The binder in this case covers a surface formed by the helices and a strand edge of a plasmid stabilization protein from Methylocystis. Hydrophobic side chains lie exposed there among charged ones, many of them acidic.

The target sequence is: MTRKVAFSNATLRDLDEIFEYLAEQSQDLARARRLLDSILDHLEKIASFSTMFGRPRDELALGLRGFAYKKYVIYLRYEGKSLLVVNILHARRDAQALFGPEGGPSP

The starting design, a 76-residue minibinder with three helices and a short strand, is: RRRRRFSRRELLAIIRRARRARRRYLGRNRRAYDAENADDGRARRARDRDADIFSFDFVRRAQRFFWRLVDRALRR

Folding the sequences together gives this model.
């Protein structure tokens, strides 16, 4: 079963932030572009499999899964025939600070 | 010939200009989407911007547009 990849608005902001960070750090925009393109390509590939990728992260938000890719964690939700990308965050970010009481079920 | 070296500030200025142009591109294509779905109408216009969902193909096209703008700026 092939799923369609979809992106939240938050993910679009995350991609912009990642690109700006990489550009600021390396001054190599071509390399930063290749990283972003590889993320998009990888998501399309994952969506072609019937298996669900990533570890369940229901403690952050119900139905959320986290999948590590390079220095990032891609947060996903499988919704029928769609694979929704919820956020893409640097692996060193504290996801609980972002999703914690506000993102998940009420404590 | 060789790529000109850019400071971090120059690169950020190029990126921010290209992001603004891509934002206009996204807005244009949202209006086309809304027109196509006029019969479904009003509920989508009332929704929070953060609840918006974008297809992979649309995002891929927006990224290509963005890279074209960046590449043009770097070649100067």
């Amino acid at each position: 079963m092939t799923r369609k990849v979809a992106f939240s608005n938050a993910t679009l902001r995350d991609l912009d932030e990642i690109f700006e960070y990489l550009a600021e750090q390396s001054q190599d925009l071509a390399r930063a572009r290749r990283l972003l393109d590889s993320i998009l390509d990888h998501l399309e590939k994952i969506a072609s499999f019937s298996t669900m990728f990533g570890r369940p992260r229901d403690e952050l938000a119900l139905g959320l899964r986290g999948f590590a890719y390079k220095k990032y964690v891609i947060y996903l939700r499988y919704e029928g025939k769609s694979l929704l990308v919820v956020n893409i965050l640097h692996a060193r970010r504290d996801a609980q600070a972002l999703f914690g009481p506000e993102g998940g079920p009420s404590p | 010939r060789r790529r000109r070296r850019f400071s971090r500030r120059e690169l950020l200025a190029i990126i921010r200009r290209a992001r603004r142009a891509r934002r206009r591109y996204l807005g244009r294509n949202r209006r086309a989407y809304d027109a196509e779905n006029a019969d479904d109408g009003r509920a989508r216009r009332a929704r929070d911007r953060d609840a918006d969902i974008f297809s992979f193909d649309f995002v891929r096209r927006a990224q290509r547009f963005f890279w074209r703008l960046v590449d043009r700026a770097l070649r100067r």

All structures and effects described here come from computational models and have not been checked by experiment.

At the outset, the binder's first helix lies against target D16, F19, E20, E24 and L29. Its strand and the residues flanking it pair with the target backbone at V5, F7 and N9, and its third helix runs past target L40, L36 and R33. Replacements always refer to the binder. Each variant is made from the running best, initially the starting design, and compared with it.

W67Y replaces a tryptophan in the third helix that rests against target F19, R33 and L36. Predicted binding is improved, and the variant becomes the running best. The tyrosine keeps F19 and R33 but no longer reaches L36. Elsewhere, binder R16 gains a salt bridge with target E20 and binder R60 leaves target L40. A smaller ring may sit more comfortably here, allowing the helices to settle slightly differently.

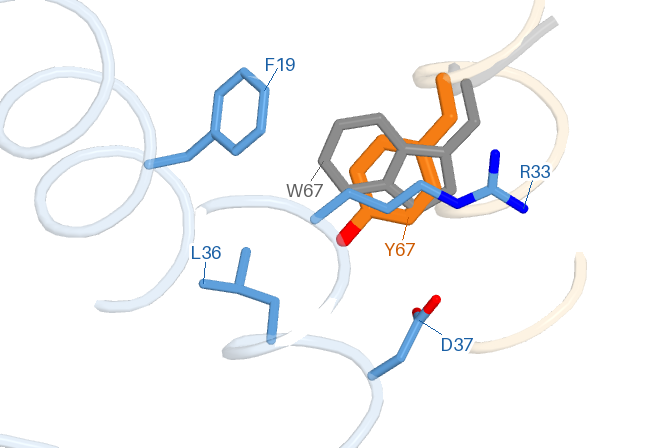
W67Y is shown near target F19, R33, L36 and D37, with the old side chain gray, the new one orange and target residues blue. Dashes in these pictures mark polar contacts in a single prediction; a bond that most other predictions lack is treated as absent in the text.

R8Y alters the first helix, where the arginine lies against target E24 and hydrogen-bonds to its backbone. Predicted affinity falls, so R8 stays. Tyrosine still touches E24 but loses the hydrogen bond, and a flexible, positive side chain probably suits this acidic neighbor better than a neutral ring.

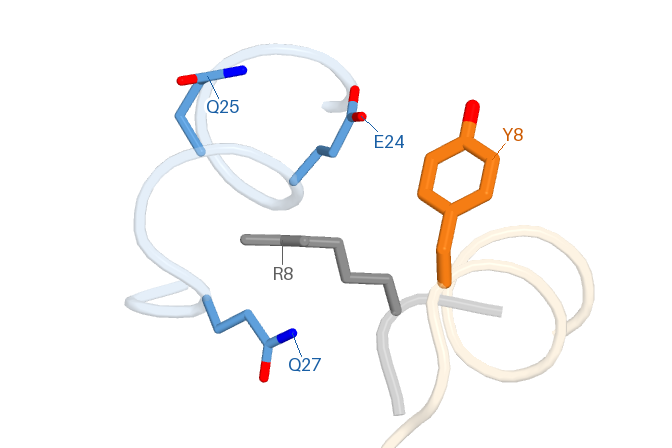
R8Y is shown beside target E24, Q25 and Q27.

N37P/Y67F changes a loop asparagine with no lasting target contact, along with the tyrosine against target F19 and R33. Predicted binding is unchanged, and neither replacement is kept. Phenylalanine holds both partners and also reaches target L36, which suggests that the tyrosine hydroxyl is dispensable.

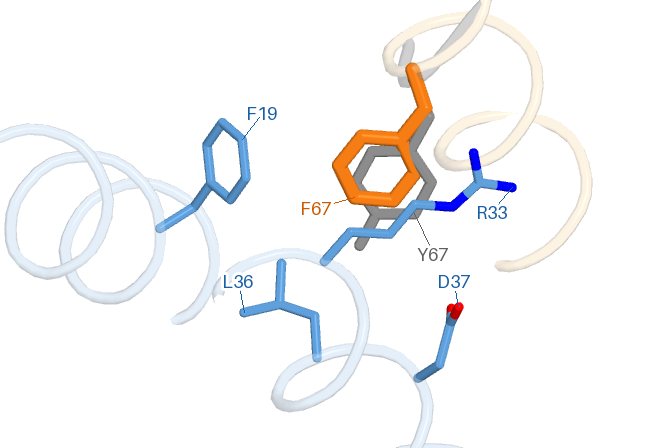
Y67F is shown with target F19, R33, L36 and D37.

F54I/Y67Q replaces two aromatic residues. In the strand, F54 makes a backbone hydrogen bond with target F7 and leans on target N9 and L12, while Y67 meets target F19 and R33. The variant comes out far behind in the prediction and is dropped. The model can no longer place the binder reliably, so there are no new contacts to interpret. Either replacement, or the combination, could be responsible.

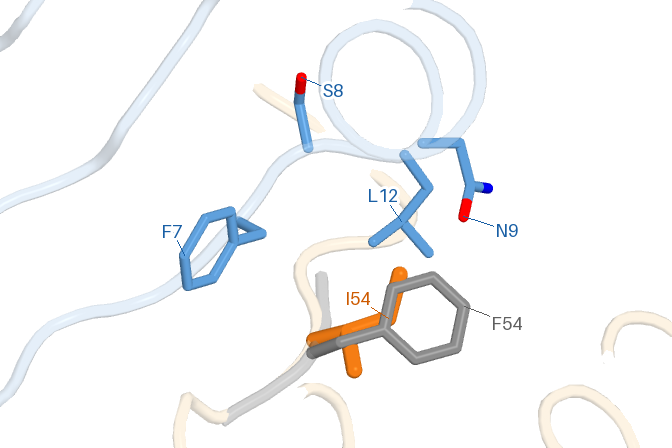
F54I is shown near target F7, S8, N9 and L12.

In R19L/F66N, the first-helix arginine being replaced lies against target D16 and E20 and forms salt bridges with both, and the third-helix phenylalanine touches target F19. Predicted affinity falls sharply, and the running best stands. The leucine only grazes D16. The asparagine remains against F19, but binder I15 loses its contact with that ring. Placing a hydrocarbon beside carboxylates and an amide beside a hydrophobic patch plausibly mismatches both sites, though the two costs cannot be separated.

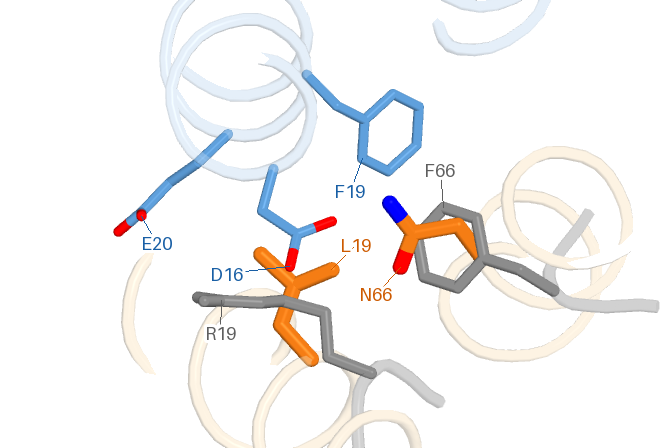
R19L/F66N is shown with target D16, F19 and E20.

L26M/R42V combines a change to a first-helix leucine that brushes target L12 with one to a second-helix arginine that has no stable partner on the target. This variant comes out ahead in the prediction, and both replacements are carried forward. Methionine likewise only brushes L12, valine makes a faint contact with target S82, and binder R19 loses its salt bridge to target D16. These contacts explain neither the gain nor which replacement supplies it.

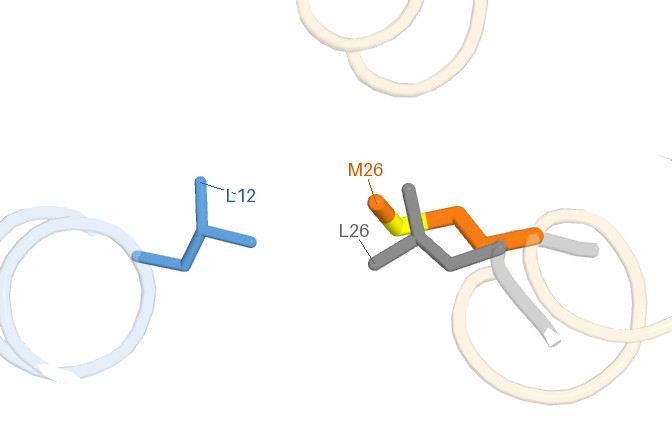
L26M is shown next to target L12.

F54S removes the ring that leans on target N9 and L12, at the position whose backbone pairs with target F7. The prediction shows no real change in binding, and F54 is retained. Serine gives up the side-chain contacts but preserves the backbone hydrogen bond, so strand pairing appears to matter more here than the ring.

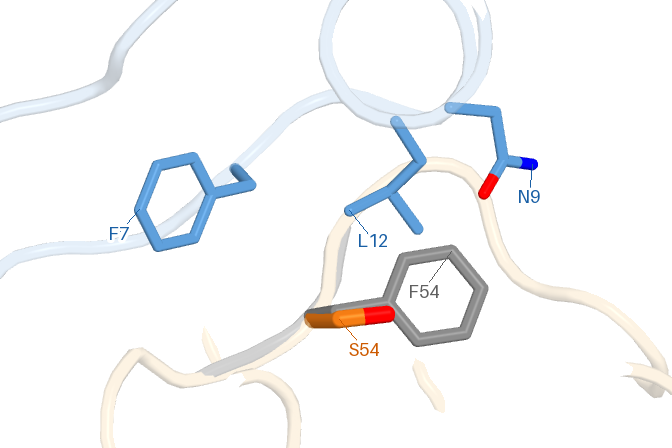
F54S is shown with target F7, N9 and L12.

I53V shortens the neighboring strand residue, which rests on target L84. Predicted affinity holds level, and the isoleucine stays. Valine, also β-branched and well suited to a strand, still meets L84. Salt bridges from binder R60 to target E44 and from binder D71 to target R33 disappear without evident cost.

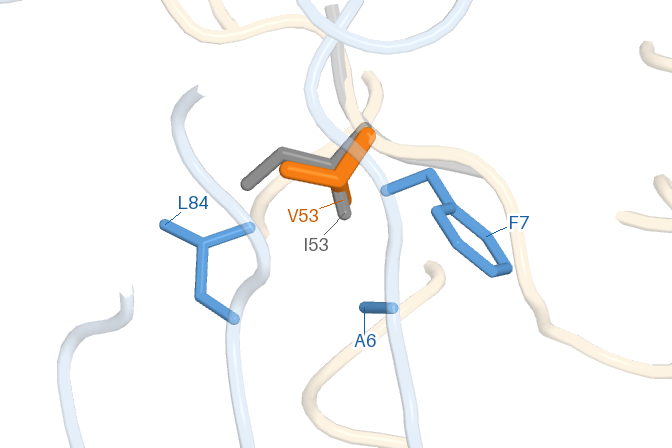
I53V is shown with target A6, F7 and L84.

R4G/F54L replaces an N-terminal arginine that makes no regular target contact, together with the phenylalanine against target F7, N9 and L12. Predicted binding is unchanged, and the pair is set aside. Glycine makes no contact either. Leucine keeps the backbone bond to F7 and the contact with L12, apparently enough at this position.

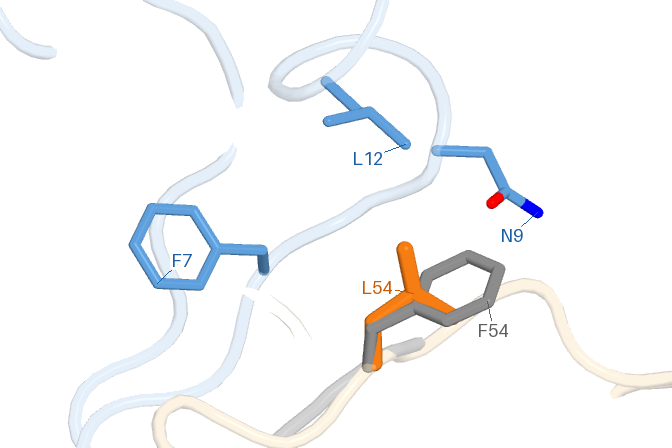
F54L is shown near target F7, N9 and L12.

L11F/D40N involves a first-helix leucine nestled among target A23, Q27 and L29, and a loop aspartate with no consistent target contact. Predicted binding is reduced, so neither is adopted. Phenylalanine touches the same residues and the asparagine stays clear of the target. The larger ring may fit its niche less well, but the contacts do not show this, and the loop change could also contribute.

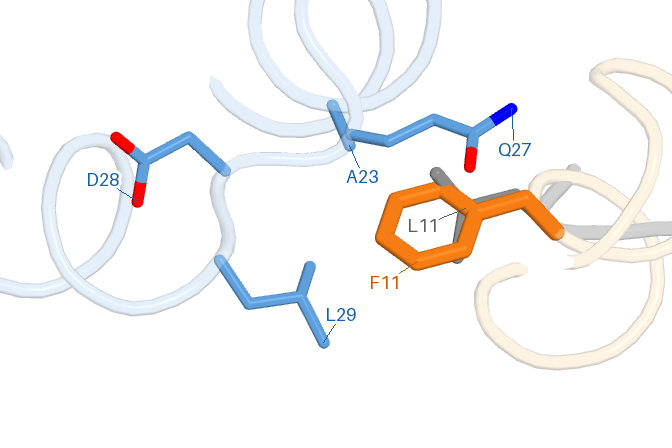
L11F is shown among target A23, Q27, D28 and L29.

R16K/F54W exchanges a first-helix arginine, now only skimming target E20, and the strand phenylalanine by target F7, N9 and L12. The variant draws level in the prediction and is not taken forward. Lysine preserves the charge and the slight contact. Tryptophan keeps the backbone pairing and L12 and adds a hydrogen bond to N9, which may be too exposed to solvent to be worth much.

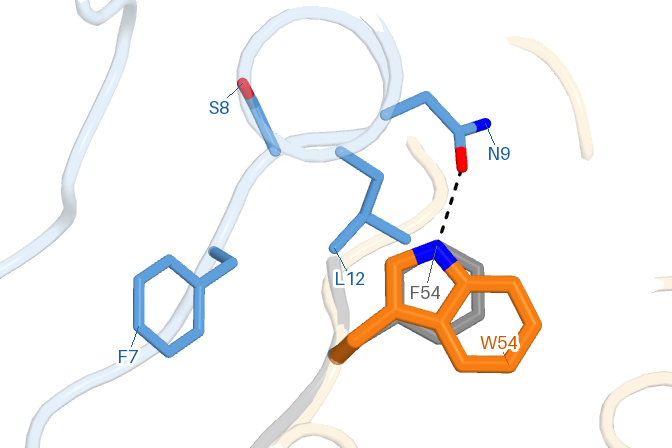
F54W is shown with target F7, S8, N9 and L12.

R45A/F56Y changes a second-helix arginine in marginal contact with target E79 and the phenylalanine at the start of the third helix. F56 pairs with the backbone of target V5 and sits among V5, F7, L40 and E44. Predicted affinity neither rises nor falls, leaving the running best in place. Alanine loses the marginal contact, while tyrosine keeps the ring's partners and adds hydrogen bonds to E44 and the L40 backbone. Binder R60 loses its salt bridge to E44, so one polar interaction may simply be traded for another.

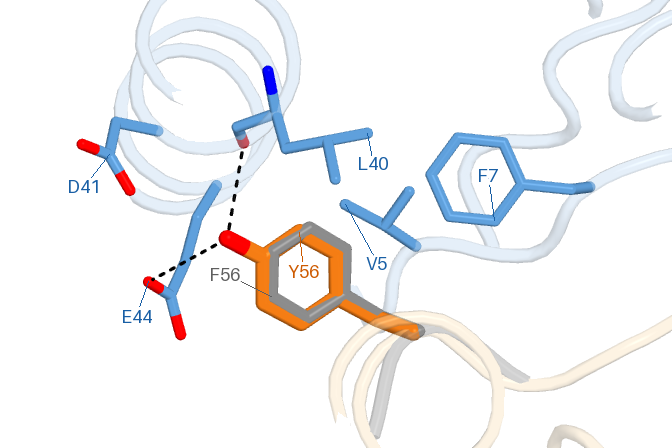
F56Y is shown among target V5, F7, L40, D41 and E44.

R4H revisits the N-terminal arginine, which has no persistent contact with the target. Binding is predicted to be about the same, and R4 remains. Histidine finds no partner either, as expected for a position outside the interface.

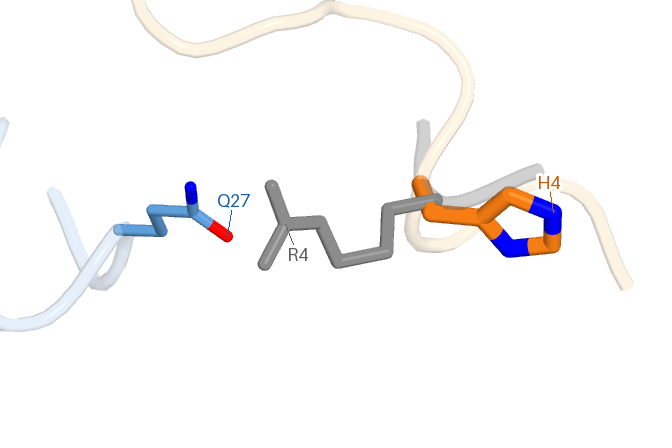
R4H is shown with target Q27.

V42S/V70Y replaces two valines at the fringe of the interface, one grazing target S82 and the other, in the third helix, target L29. Predicted binding is unchanged, and both valines stay. Serine loses its contact, whereas tyrosine settles against target F19 and L29, and binder Y67 gains a hydrogen bond to target D37. The added contacts may be worth little, or may be offset by the change at position 42.

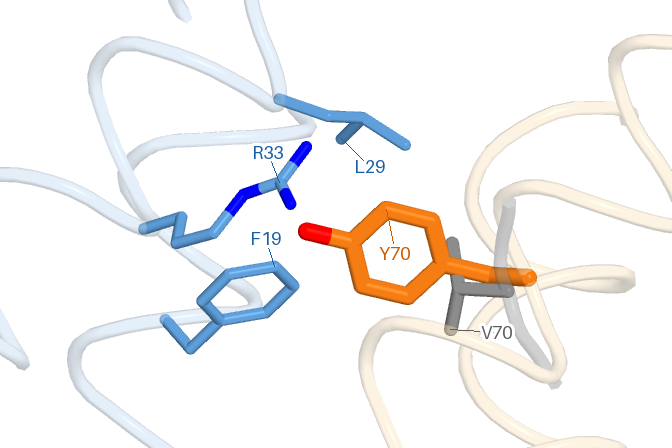
V70Y is shown with target F19, L29 and R33.

R49E reverses the charge of a second-helix residue that has no firm target contact in the running best. Predicted affinity is essentially unaffected, and the replacement is not kept. Glutamate just brushes target N9, so charge at this position seems to matter little.

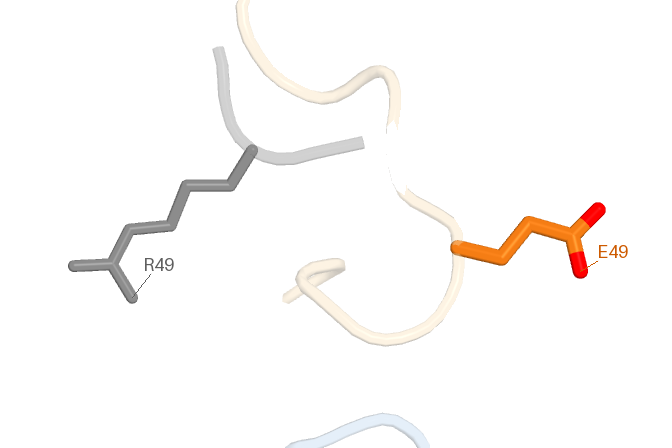
R49E is shown with the old binder laid onto the new pose and no target residue close enough to draw.

F54Y adds a hydroxyl to the strand residue that pairs with target F7 and touches N9 and L12. The two designs come out even in the prediction, so phenylalanine stays. Tyrosine reproduces the same contacts, and its hydroxyl finds no evident partner on the target.

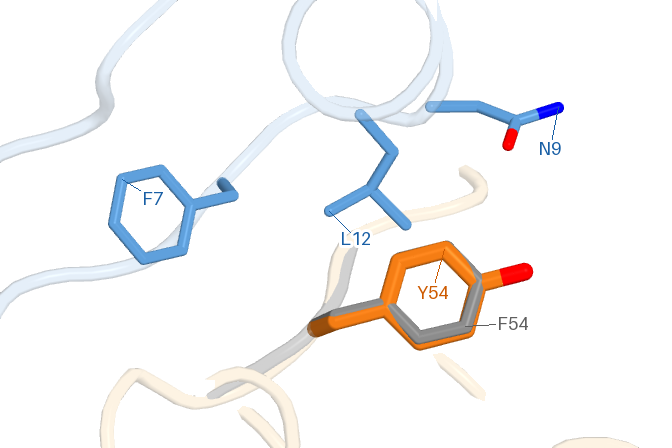
F54Y is shown beside target F7, N9 and L12.

Y67H replaces the tyrosine lying against target F19 and R33. Predicted binding is unchanged, and Y67 is retained. Histidine touches both residues, suggesting that a compact, flat ring serves here even when it is fairly polar.

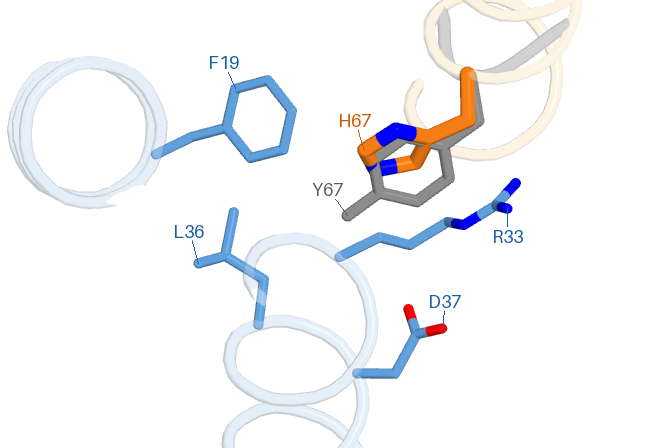
Y67H is shown near target F19, R33, L36 and D37.

R19Q neutralizes the first-helix arginine, which at this stage rests on target D16 and forms a salt bridge with target E20. Predicted affinity rises, making this the running best. Glutamine lies against both acids and hydrogen-bonds to the D16 backbone, while binder R23 gains a salt bridge to D16 and binder M26 closes on target L12. A neutral hydrogen-bond donor may relieve crowding among the helix's positive charges while still suiting the polar surface.

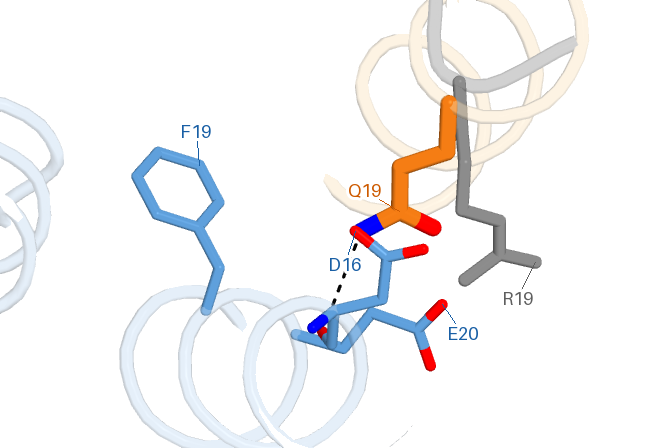
R19Q is shown with target D16, F19 and E20.

F54W, now on its own, enlarges the ring that meets target N9 and L12 beside the backbone bond to F7. Predicted binding stays much as it was, and the running best is kept. Tryptophan again holds F7 and L12 and hydrogen-bonds to N9, but binder D52 loses its packing against N9, which may cancel any benefit.

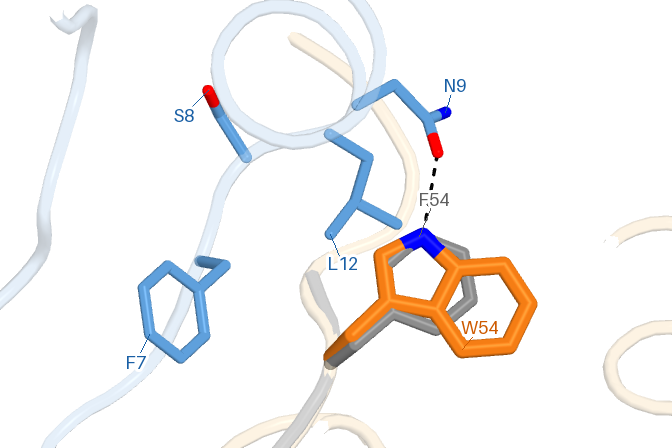
F54W is shown on its own with target F7, S8, N9 and L12.

The best design overall carries R19Q/L26M/R42V/W67Y. It comes out far ahead of the starting design in the prediction, with a confidently modelled interface.

Its sequence is: RRRRRFSRRELLAIIRRAQRARRRYMGRNRRAYDAENADDGVARRARDRDADIFSFDFVRRAQRFFYRLVDRALRR

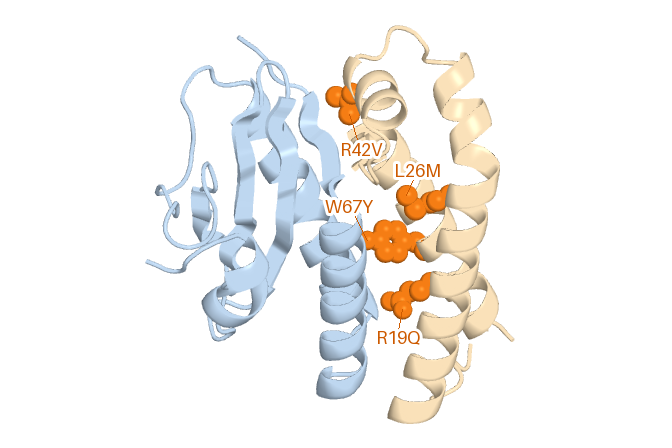
The final complex is shown with the target pale blue, the binder pale orange and the side chains that differ from the start as orange spheres.

For this target, the predictions favor a binder that pairs its backbone with V5, F7 and N9 through positions 56, 54 and 52. The side chain at 54 is permissive, with serine, leucine, tyrosine and tryptophan all tolerated. Around the strand, the models keep a β-branched residue at 53 against target L84, a phenylalanine or tyrosine at 56 against target V5, F7 and L40, and V59 against target F7 and L12. Binder I15 and F66 cover target F19, and L11 lies against target Q27 and L29. Position 67, beside target R33, does best with a single aromatic ring. M26 and V42 are favored as a pair, for reasons that remain unclear.

Along the acidic helix, the predictions favor polar partners: arginine at 8 for target E24, glutamine at 19, and arginines at 16, 22 and 23 for target E20 and D16. They argue against tyrosine at 8 and against the combinations F54I/Y67Q, R19L/F66N and L11F/D40N, whose individual replacements were not tried alone. Extra contacts at 54, 56 and 70 bring no predicted gain in these variants, so matching size and polarity to each patch appears to count for more than adding interactions.